Side-chain choices for a nanobody against a minor capsid protein

The target was a minor capsid protein from Eubacteriales, or possibly one domain of it: MMDILTLCNLIGDITKTKIYPIEFPDIEEQTLSKLELTTAMLEEGGLFDFTMEIGTKASNPKDAERLSIDIINKLHRKTDIEYEGYQIVLITADRPYPEHKEILEDGKHFYTCKFRTLACIM

The starting binder was a nanobody of 118 residues: QVQLVESGGGLVQAGGSLRLSCAASGFTDSPDLAAWFRRAPGKEREFVAAILLEAGATFYTDSVKGRFTISRDHAKNTVSLQMNSLRPEDTAVYYCATFVLRTQEWYWGQGTRVTVSA

Co-folded model of the target and the binder:
């Protein structure tokens, strides 16, 4: 299984966005994105089928929404990418648009998007 | 009503070859990926090979690279696995599977048995 840091770096490269693993860092930024792994369907045999969730928070809700849409557009149907001993077979977004989840305690608007990812060991 | 039917399995001596075929029918949404998996006695199912049906890109588990070739016959809407230089370790039930992007669902065949004798 690709570790979370490697996955964040890969997704960051594809989306041109800094993606933090698991939790938002405690830093002064207008917009932040994070990645969590939510479900693994296949973990053995060299093909990994898992769901990842990318969350974006921003002070301006339009900024969080726009970045989330850009992330979806850059990841949806992405195929055949080699990265650090893994090959991404297919990334597919669950929905064509992000979901507004809540306004966080820091006042930022939190949006999420989910992706199903198929990857294999090279 | 989706059906995947594998064929071509059988008994073969080590070093030999077999060609498996997978015929698909009953799909309302065309599959985006086809794959072969296998289950050896006493082991869990493992990935063997995959092909992106539109783009043609192929993917293989390490143990079969250079020996197995996945391909699609566009005219017959079938997917094949050419297995060369077979080893006893390749003995397994081989399953055809497809992934439909729109619904994010896998469909599975019933499997075909391949036995490689020493």
């Amino acid at each position: 299984m690709m570790d979370i840091l490697t996955l964040c770096n890969l997704i960051g490269d594809i989306t041109k966005t800094k993606i933090y693993p698991i939790e938002f860092p405690d830093i002064e930024e207008q917009t932040l994105s994070k990645l969590e792994l939510t479900t693994a369907m296949l973990e053995e045999g060299g093909l990994f089928d898992f769901t990842m969730e990318i969350g974006t928070k921003a002070s301006n809700p339009k900024d969080a929404e726009r970045l989330s849409i850009d992330i979806i557009n850059k990841l949806h149907r992405k195929t055949d990418i080699e990265y650090e001993g893994y090959q991404i077979v297919l990334i597919t977004a669950d929905r064509p648009y992000p979901e507004h989840k809540e306004i966080l305690e820091d006042g930022k608007h939190f949006y999420t998007c989910k992706f199903r990812t198929l990857a294999c060991i090279m | 009503q989706v059906q995947l039917v594998e064929s071509g399995g059988g008994l073969v001596q080590a070093g030999g070859s077999l060609r498996l075929s997978c015929a698909a029918s009953g799909f309302t949404d065309s599959p985006d990926l086809a794959a072969w998996f296998r289950r050896a006695p006493g082991k869990e199912r493992e990935f063997v090979a995959a092909i992106l049906l539109e783009a043609g890109a192929t993917f293989y588990t390490d143990s079969v690279k250079g020996r197995f070739t996945i391909s699609r016959d566009h005219a017959k809407n079938t997917v094949s696995l050419q297995m060369n230089s077979l080893r006893p370790e390749d003995t397994a039930v081989y399953y055809c599977a497809t992934f439909v992007l729109r619904t994010q669902e896998w469909y599975w065949g019933q499997g075909t048995r391949v036995t490689v004798s020493a």

The site lay mostly on the target's strands, where the hydrophobic Leu47, Val89, Leu90, Leu118 and Cys120 were accompanied by polar residues such as Asp49, Thr79, Asp80 and Arg116. The nanobody met this surface mainly with its framework and two of its binding loops, CDR2 and CDR3. Residues are numbered sequentially along each chain, not by an antibody scheme.

All structures and outcomes here were predicted by a model, and real binding may differ. Each trial made one replacement in the incumbent, the best design up to that point, and was compared with it.

Trial 1 put valine in place of Phe59 in CDR2, and the variant ranked far worse. The phenylalanine ring had rested against the target's Asp80, Gln87, Val89 and Cys120. With valine, the nanobody could not be placed reliably, probably because so short a side chain could not span that patch.

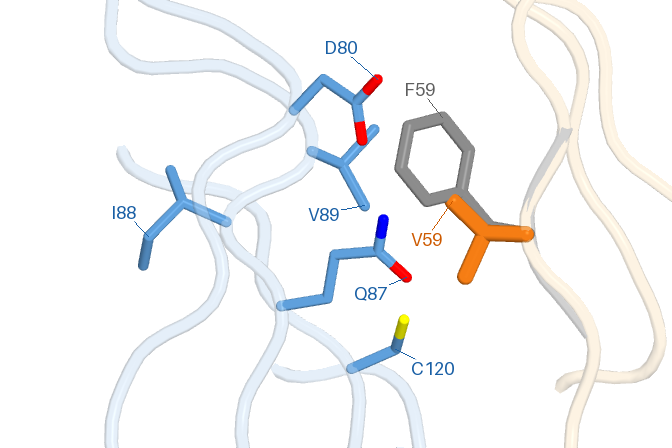
Valine (orange) in place of Phe59 (gray), laid onto the earlier design's pose, with target Asp80, Gln87, Val89 and Cys120 in blue. Dashes in these pictures mark polar contacts in a single prediction; the discussion ignores those that don't recur across predictions.

Glutamine in place of Leu33 in CDR1, trial 2, also ranked far worse. Leucine had only grazed the target's Val89 and Leu118, yet the variant had no dependable binding geometry. A polar amide may have been costly to bury beside hydrocarbon side chains that offered it no hydrogen bonds.

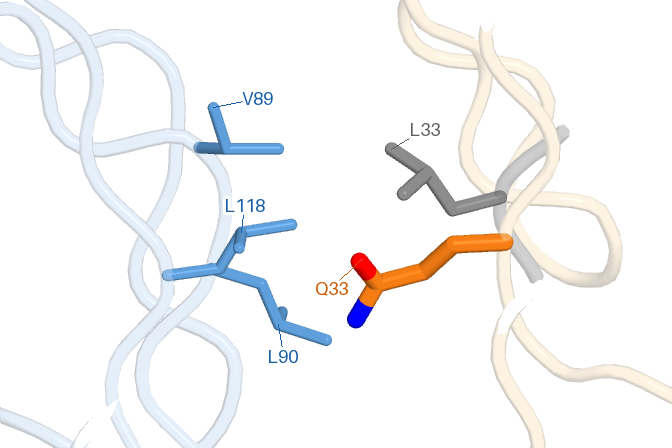
Glutamine in place of Leu33, with target Val89, Leu90 and Leu118.

In trial 3, histidine in place of Gln104 in CDR3 ranked about the same and was not kept. Glutamine had lain against the target's Arg116 and hydrogen-bonded to it through the backbone. Histidine likewise touched and hydrogen-bonded to Arg116, which may explain the tie. A new salt bridge between binder Glu54 and target Arg77 brought no evident gain.

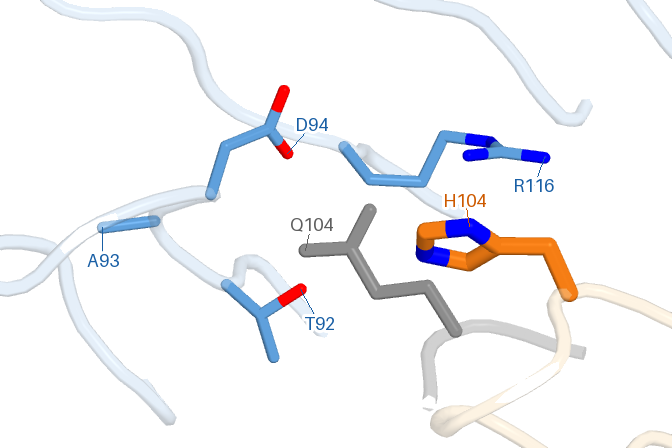
Histidine in place of Gln104, with target Thr92, Asp94 and Arg116.

With isoleucine in place of Phe59, trial 4 ranked far worse. The ring's contacts with target Asp80, Gln87, Val89 and Cys120 gave way to an uncertain placement of the whole nanobody. Isoleucine is strongly hydrophobic and larger than valine, so the patch seemed to need a broad, flat shape as well.

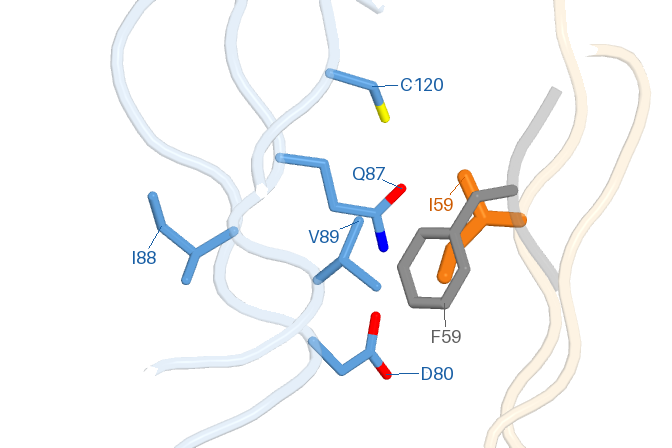
Isoleucine in place of Phe59, with target Asp80, Gln87, Val89 and Cys120.

Trial 5, lysine in place of Leu101 in CDR3, ranked far worse. Leucine had leaned on the target's Leu90 and Thr92, whereas lysine yielded no convincing complex. Its positive charge may have been unwelcome beside Leu90 and near the target's Arg77.

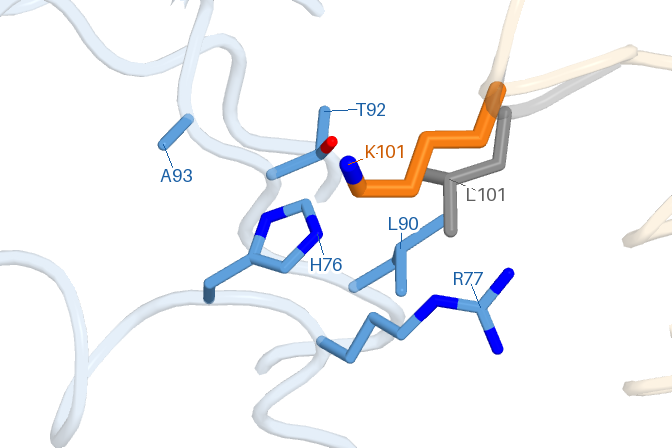
Lysine in place of Leu101, laid onto the earlier design's pose, with target Arg77, Leu90 and Thr92.

Valine in place of Trp106 in CDR3 ranked far worse in trial 6. Tryptophan had done two jobs, covering the target's Leu47 and Leu118 and hydrogen-bonding to its Asp49. Valine has neither the reach nor a side-chain donor, a likely reason that no trustworthy arrangement emerged.

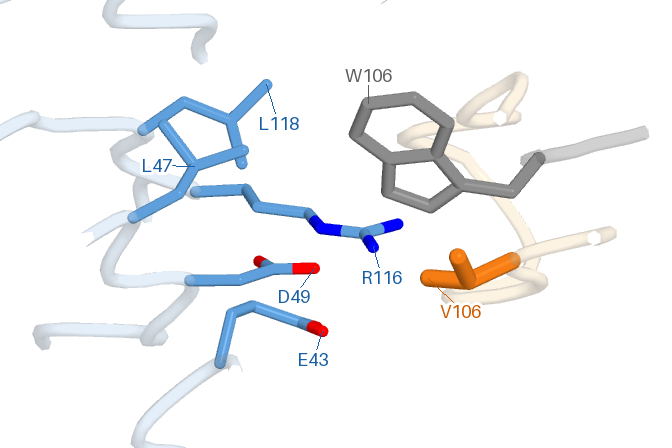
Valine in place of Trp106, with target Leu47, Asp49 and Leu118.

Trial 7 put valine in place of Leu33, and this design ranked better and became the incumbent. Leucine had brushed the target's Val89 and Leu118, and valine just as lightly brushed Leu90 and Leu118. These contacts did not explain the gain, though a compact nonpolar side chain may have fitted more easily.

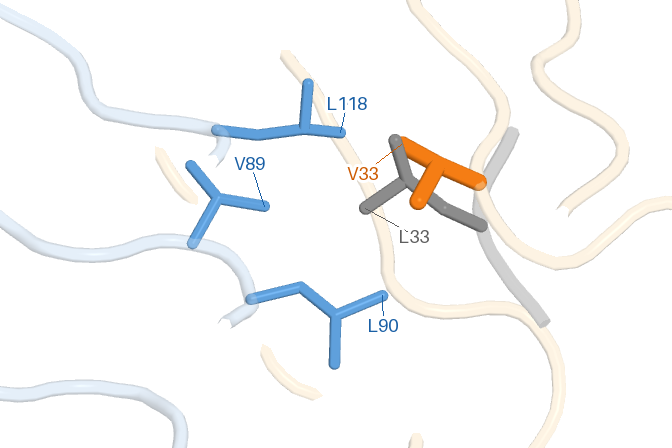
Valine in place of Leu33, with target Val89, Leu90 and Leu118.

In trial 8, asparagine in place of Leu52 in CDR2 ranked far better and was carried forward with Val33. Leucine had simply rested on the target's Thr79. Asparagine kept that contact and added hydrogen bonds to Thr79 and to the backbone of target Val89, apparently satisfying polar groups that leucine could not. Elsewhere, binder Asp32 gained a salt bridge with target Arg77, and binder Val33 settled against target Val89 and Leu90.

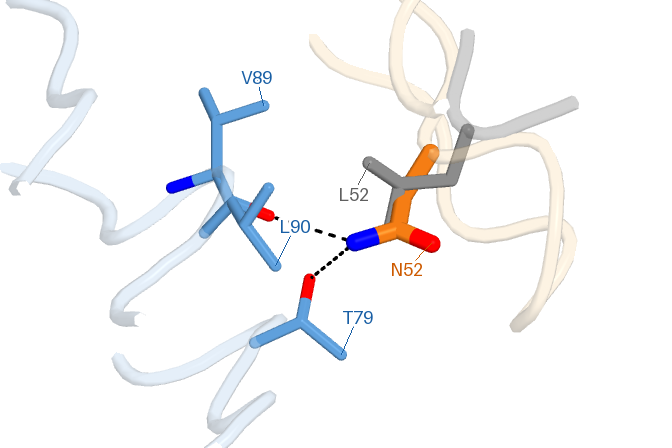
Asparagine in place of Leu52, with target Thr79, Val89 and Leu90.

Tryptophan in place of Phe59, trial 9, ranked far worse than the new incumbent. The larger ring still met the target's Asp80, Gln87, Val89 and Cys120, but missed Ile88, which phenylalanine now reached. A backbone hydrogen bond between framework Phe47 and target Gly45 also disappeared, suggesting that the extra bulk shifted the nanobody.

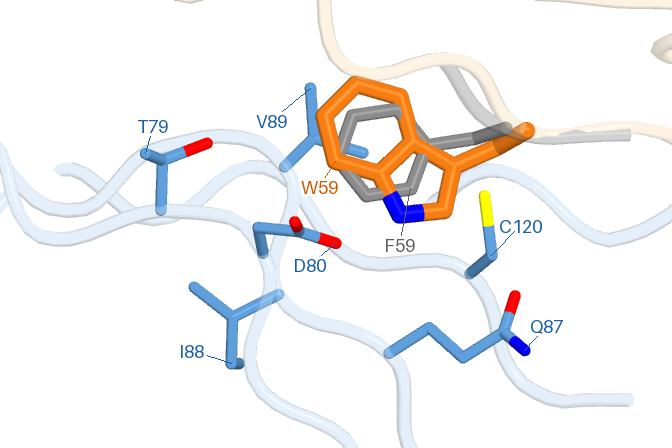
Tryptophan in place of Phe59, with target Asp80, Gln87, Ile88, Val89 and Cys120.

Trial 10 put tyrosine in place of Phe59 and ranked far worse too. Tyrosine hydrogen-bonded to the target's Thr79 but gave up Asp80 and Ile88, while binder Val33 and Phe99 both came off target Leu90. Accommodating the hydroxyl seemingly cost more in packing than the new bond returned.

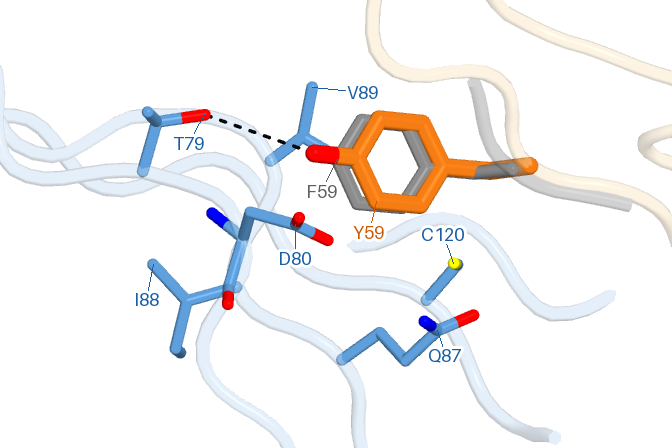
Tyrosine in place of Phe59, with target Thr79, Asp80, Gln87, Ile88, Val89 and Cys120.

With arginine in place of Glu54 in CDR2, trial 11 ranked about level, and glutamate stayed. A salt bridge with the target's Arg77 became a contact between like charges. Charge alone would have suggested a penalty, so this pairing probably contributed little.

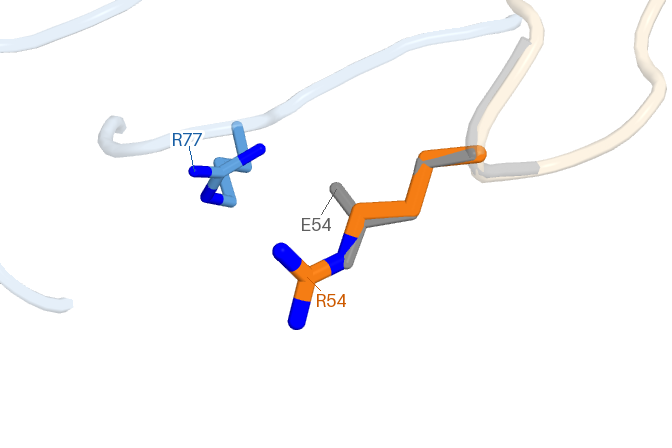
Arginine in place of Glu54, with target Arg77.

Alanine in place of Val33 ranked worse in trial 12. Valine had nestled among the target's Val89, Leu90 and Leu118, whereas alanine only skimmed Val89 and Leu118, presumably leaving the space underfilled. Backbone hydrogen bonds from binder Phe47 to target Glu44 and from binder Gln104 to target Arg116 were also lost.

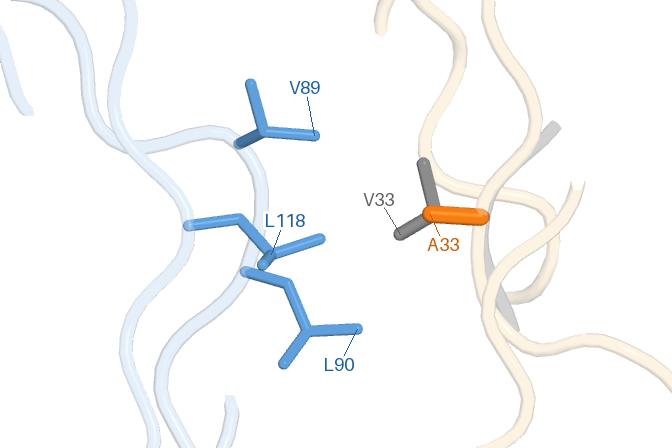
Alanine in place of Val33, with target Val89, Leu90 and Leu118.

Trial 13, serine in place of Asn52, ranked worse. Serine preserved the hydrogen bond to the target's Thr79, but lost the packing there and the bond to the backbone of target Val89. It was probably too short to serve both partners. Binder Phe47 also lost its backbone bond with target Gly45, and binder Phe99 its contact with target Leu90.

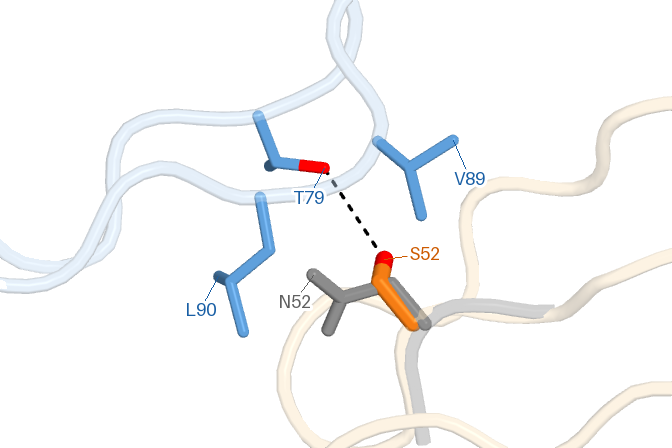
Serine in place of Asn52, with target Thr79, Val89 and Leu90.

In trial 14, tyrosine in place of Trp106 ranked worse. Like the incumbent's tryptophan, it touched the target's Leu42 and hydrogen-bonded to Asp49, but it no longer covered Leu47 and Leu118. Other contacts shifted both ways: binder Tyr60 gained a backbone hydrogen bond to target Gln87, for example, while binder Asp32 lost its salt bridge. The smaller ring's poorer hydrophobic coverage was a plausible cause.

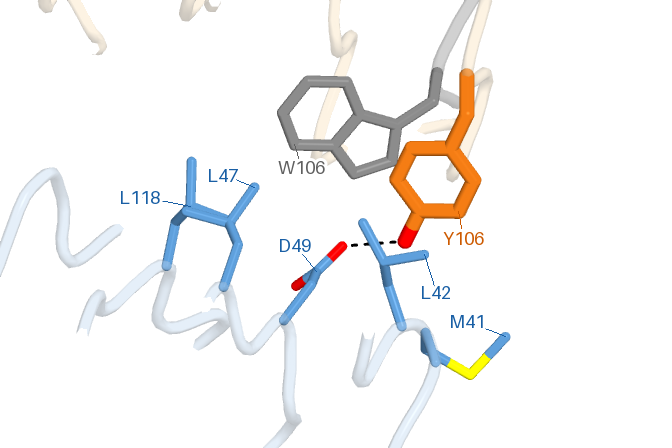
Tyrosine in place of Trp106, with target Leu42, Leu47, Asp49 and Leu118.

When trial 15 put tyrosine in place of Val33, the design ranked far worse. Valine's fit against the target's Val89, Leu90 and Leu118 gave way to an unreliable complex. The space was likely too tight for a large ring tipped with a hydroxyl.

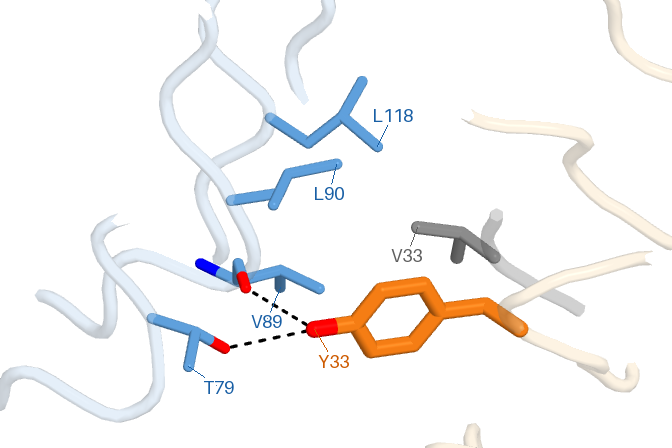
Tyrosine in place of Val33, with target Thr79, Val89, Leu90 and Leu118.

Tyrosine in place of Phe99 in CDR3, trial 16, ranked about the same, leaving the incumbent unchanged. Both rings lay against the target's Leu90, Arg116 and Leu118. Here there seemed to be room for a hydroxyl, but no reward for it.

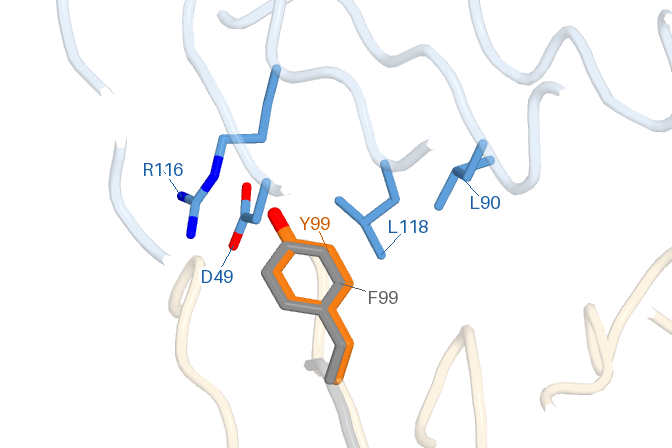
Tyrosine in place of Phe99, with target Asp49, Leu90, Arg116 and Leu118.

Trial 17 put methionine in place of Trp106 and ranked far worse. Tryptophan had engaged the target's Leu42, Leu47, Asp49 and Leu118, but methionine made no lasting contact. Binder Phe47 and Phe99 also drew away from target Gly46 and Leu90, respectively. A flexible nonpolar chain was apparently a poor substitute for a rigid ring bearing a hydrogen-bond donor.

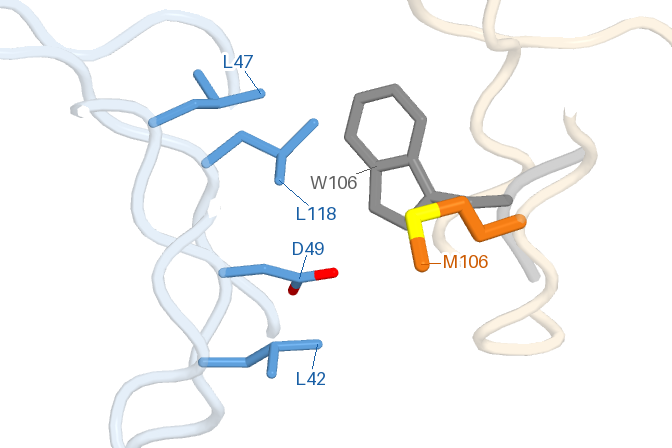
Methionine in place of Trp106, with target Leu42, Leu47, Asp49 and Leu118.

With glutamine in place of Val33, trial 18 ranked far worse. Valine had fitted against the target's Val89, Leu90 and Leu118, while glutamine again left the nanobody's position in doubt. Even with Asn52 present, this hydrophobic patch appeared not to tolerate a long polar side chain.

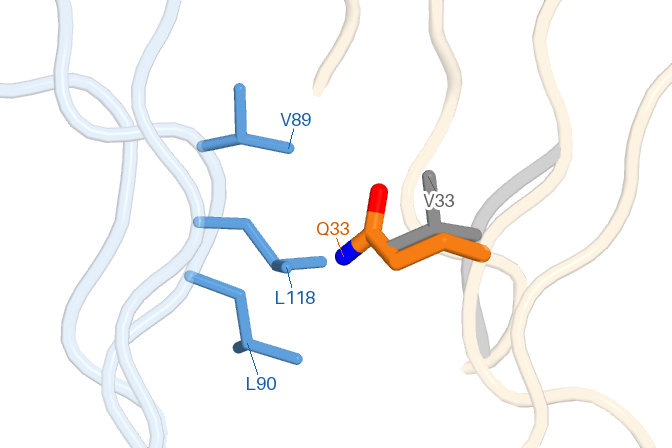
Glutamine in place of Val33, with target Val89, Leu90 and Leu118.

In trial 19, alanine in place of Leu101 ranked better and was kept. The incumbent's leucine had touched only the target's Thr92, and alanine did the same, while binder Trp106 lost contact with target Leu42. The contacts did not account for the improvement, though they suggested that leucine's extra bulk was dispensable.

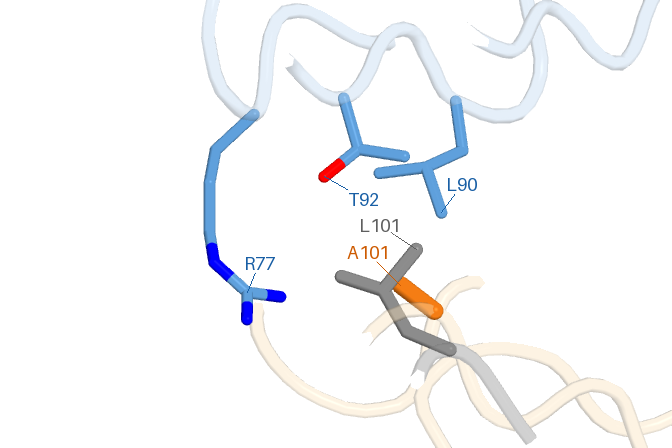
Alanine in place of Leu101, with target Arg77, Leu90 and Thr92.

The best design overall carried Val33, Asn52 and Ala101, ranked far better than the start, and had a confidently predicted interface: QVQLVESGGGLVQAGGSLRLSCAASGFTDSPDVAAWFRRAPGKEREFVAAINLEAGATFYTDSVKGRFTISRDHAKNTVSLQMNSLRPEDTAVYYCATFVARTQEWYWGQGTRVTVSA

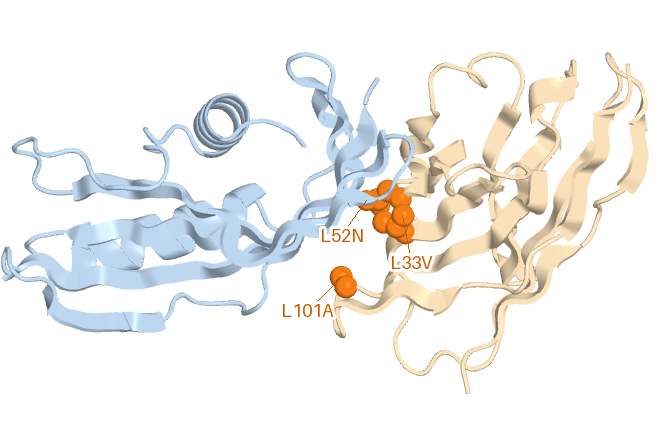
The whole final complex, with the target pale blue, the binder pale orange and the side chains that differ from the start as orange spheres.

Taken together, the predictions favored a binder anchored by two particular aromatic residues. Position 59 needed phenylalanine across the target's Asp80, Gln87, Ile88, Val89 and Cys120, and position 106 did best with tryptophan, covering target Leu47 and Leu118 while bonding to Asp49. The predictions also favored a compact hydrophobic valine at binder position 33, an asparagine at 52 that reached both target Thr79 and the Val89 backbone, and a small, uncharged alanine at 101. Framework Phe37 and Phe47 lay against target Leu47 but were never varied, and binder positions 54, 99 and 104 each tolerated the one alternative tried.

The choices to avoid in the binder, by the same predictions, were branched aliphatic side chains or enlarged rings at 59, smaller side chains at 106, and lysine at 101. Position 33 fared poorly with a polar, bulky or very small residue, and position 52 with one unable to hydrogen-bond to both of its partners.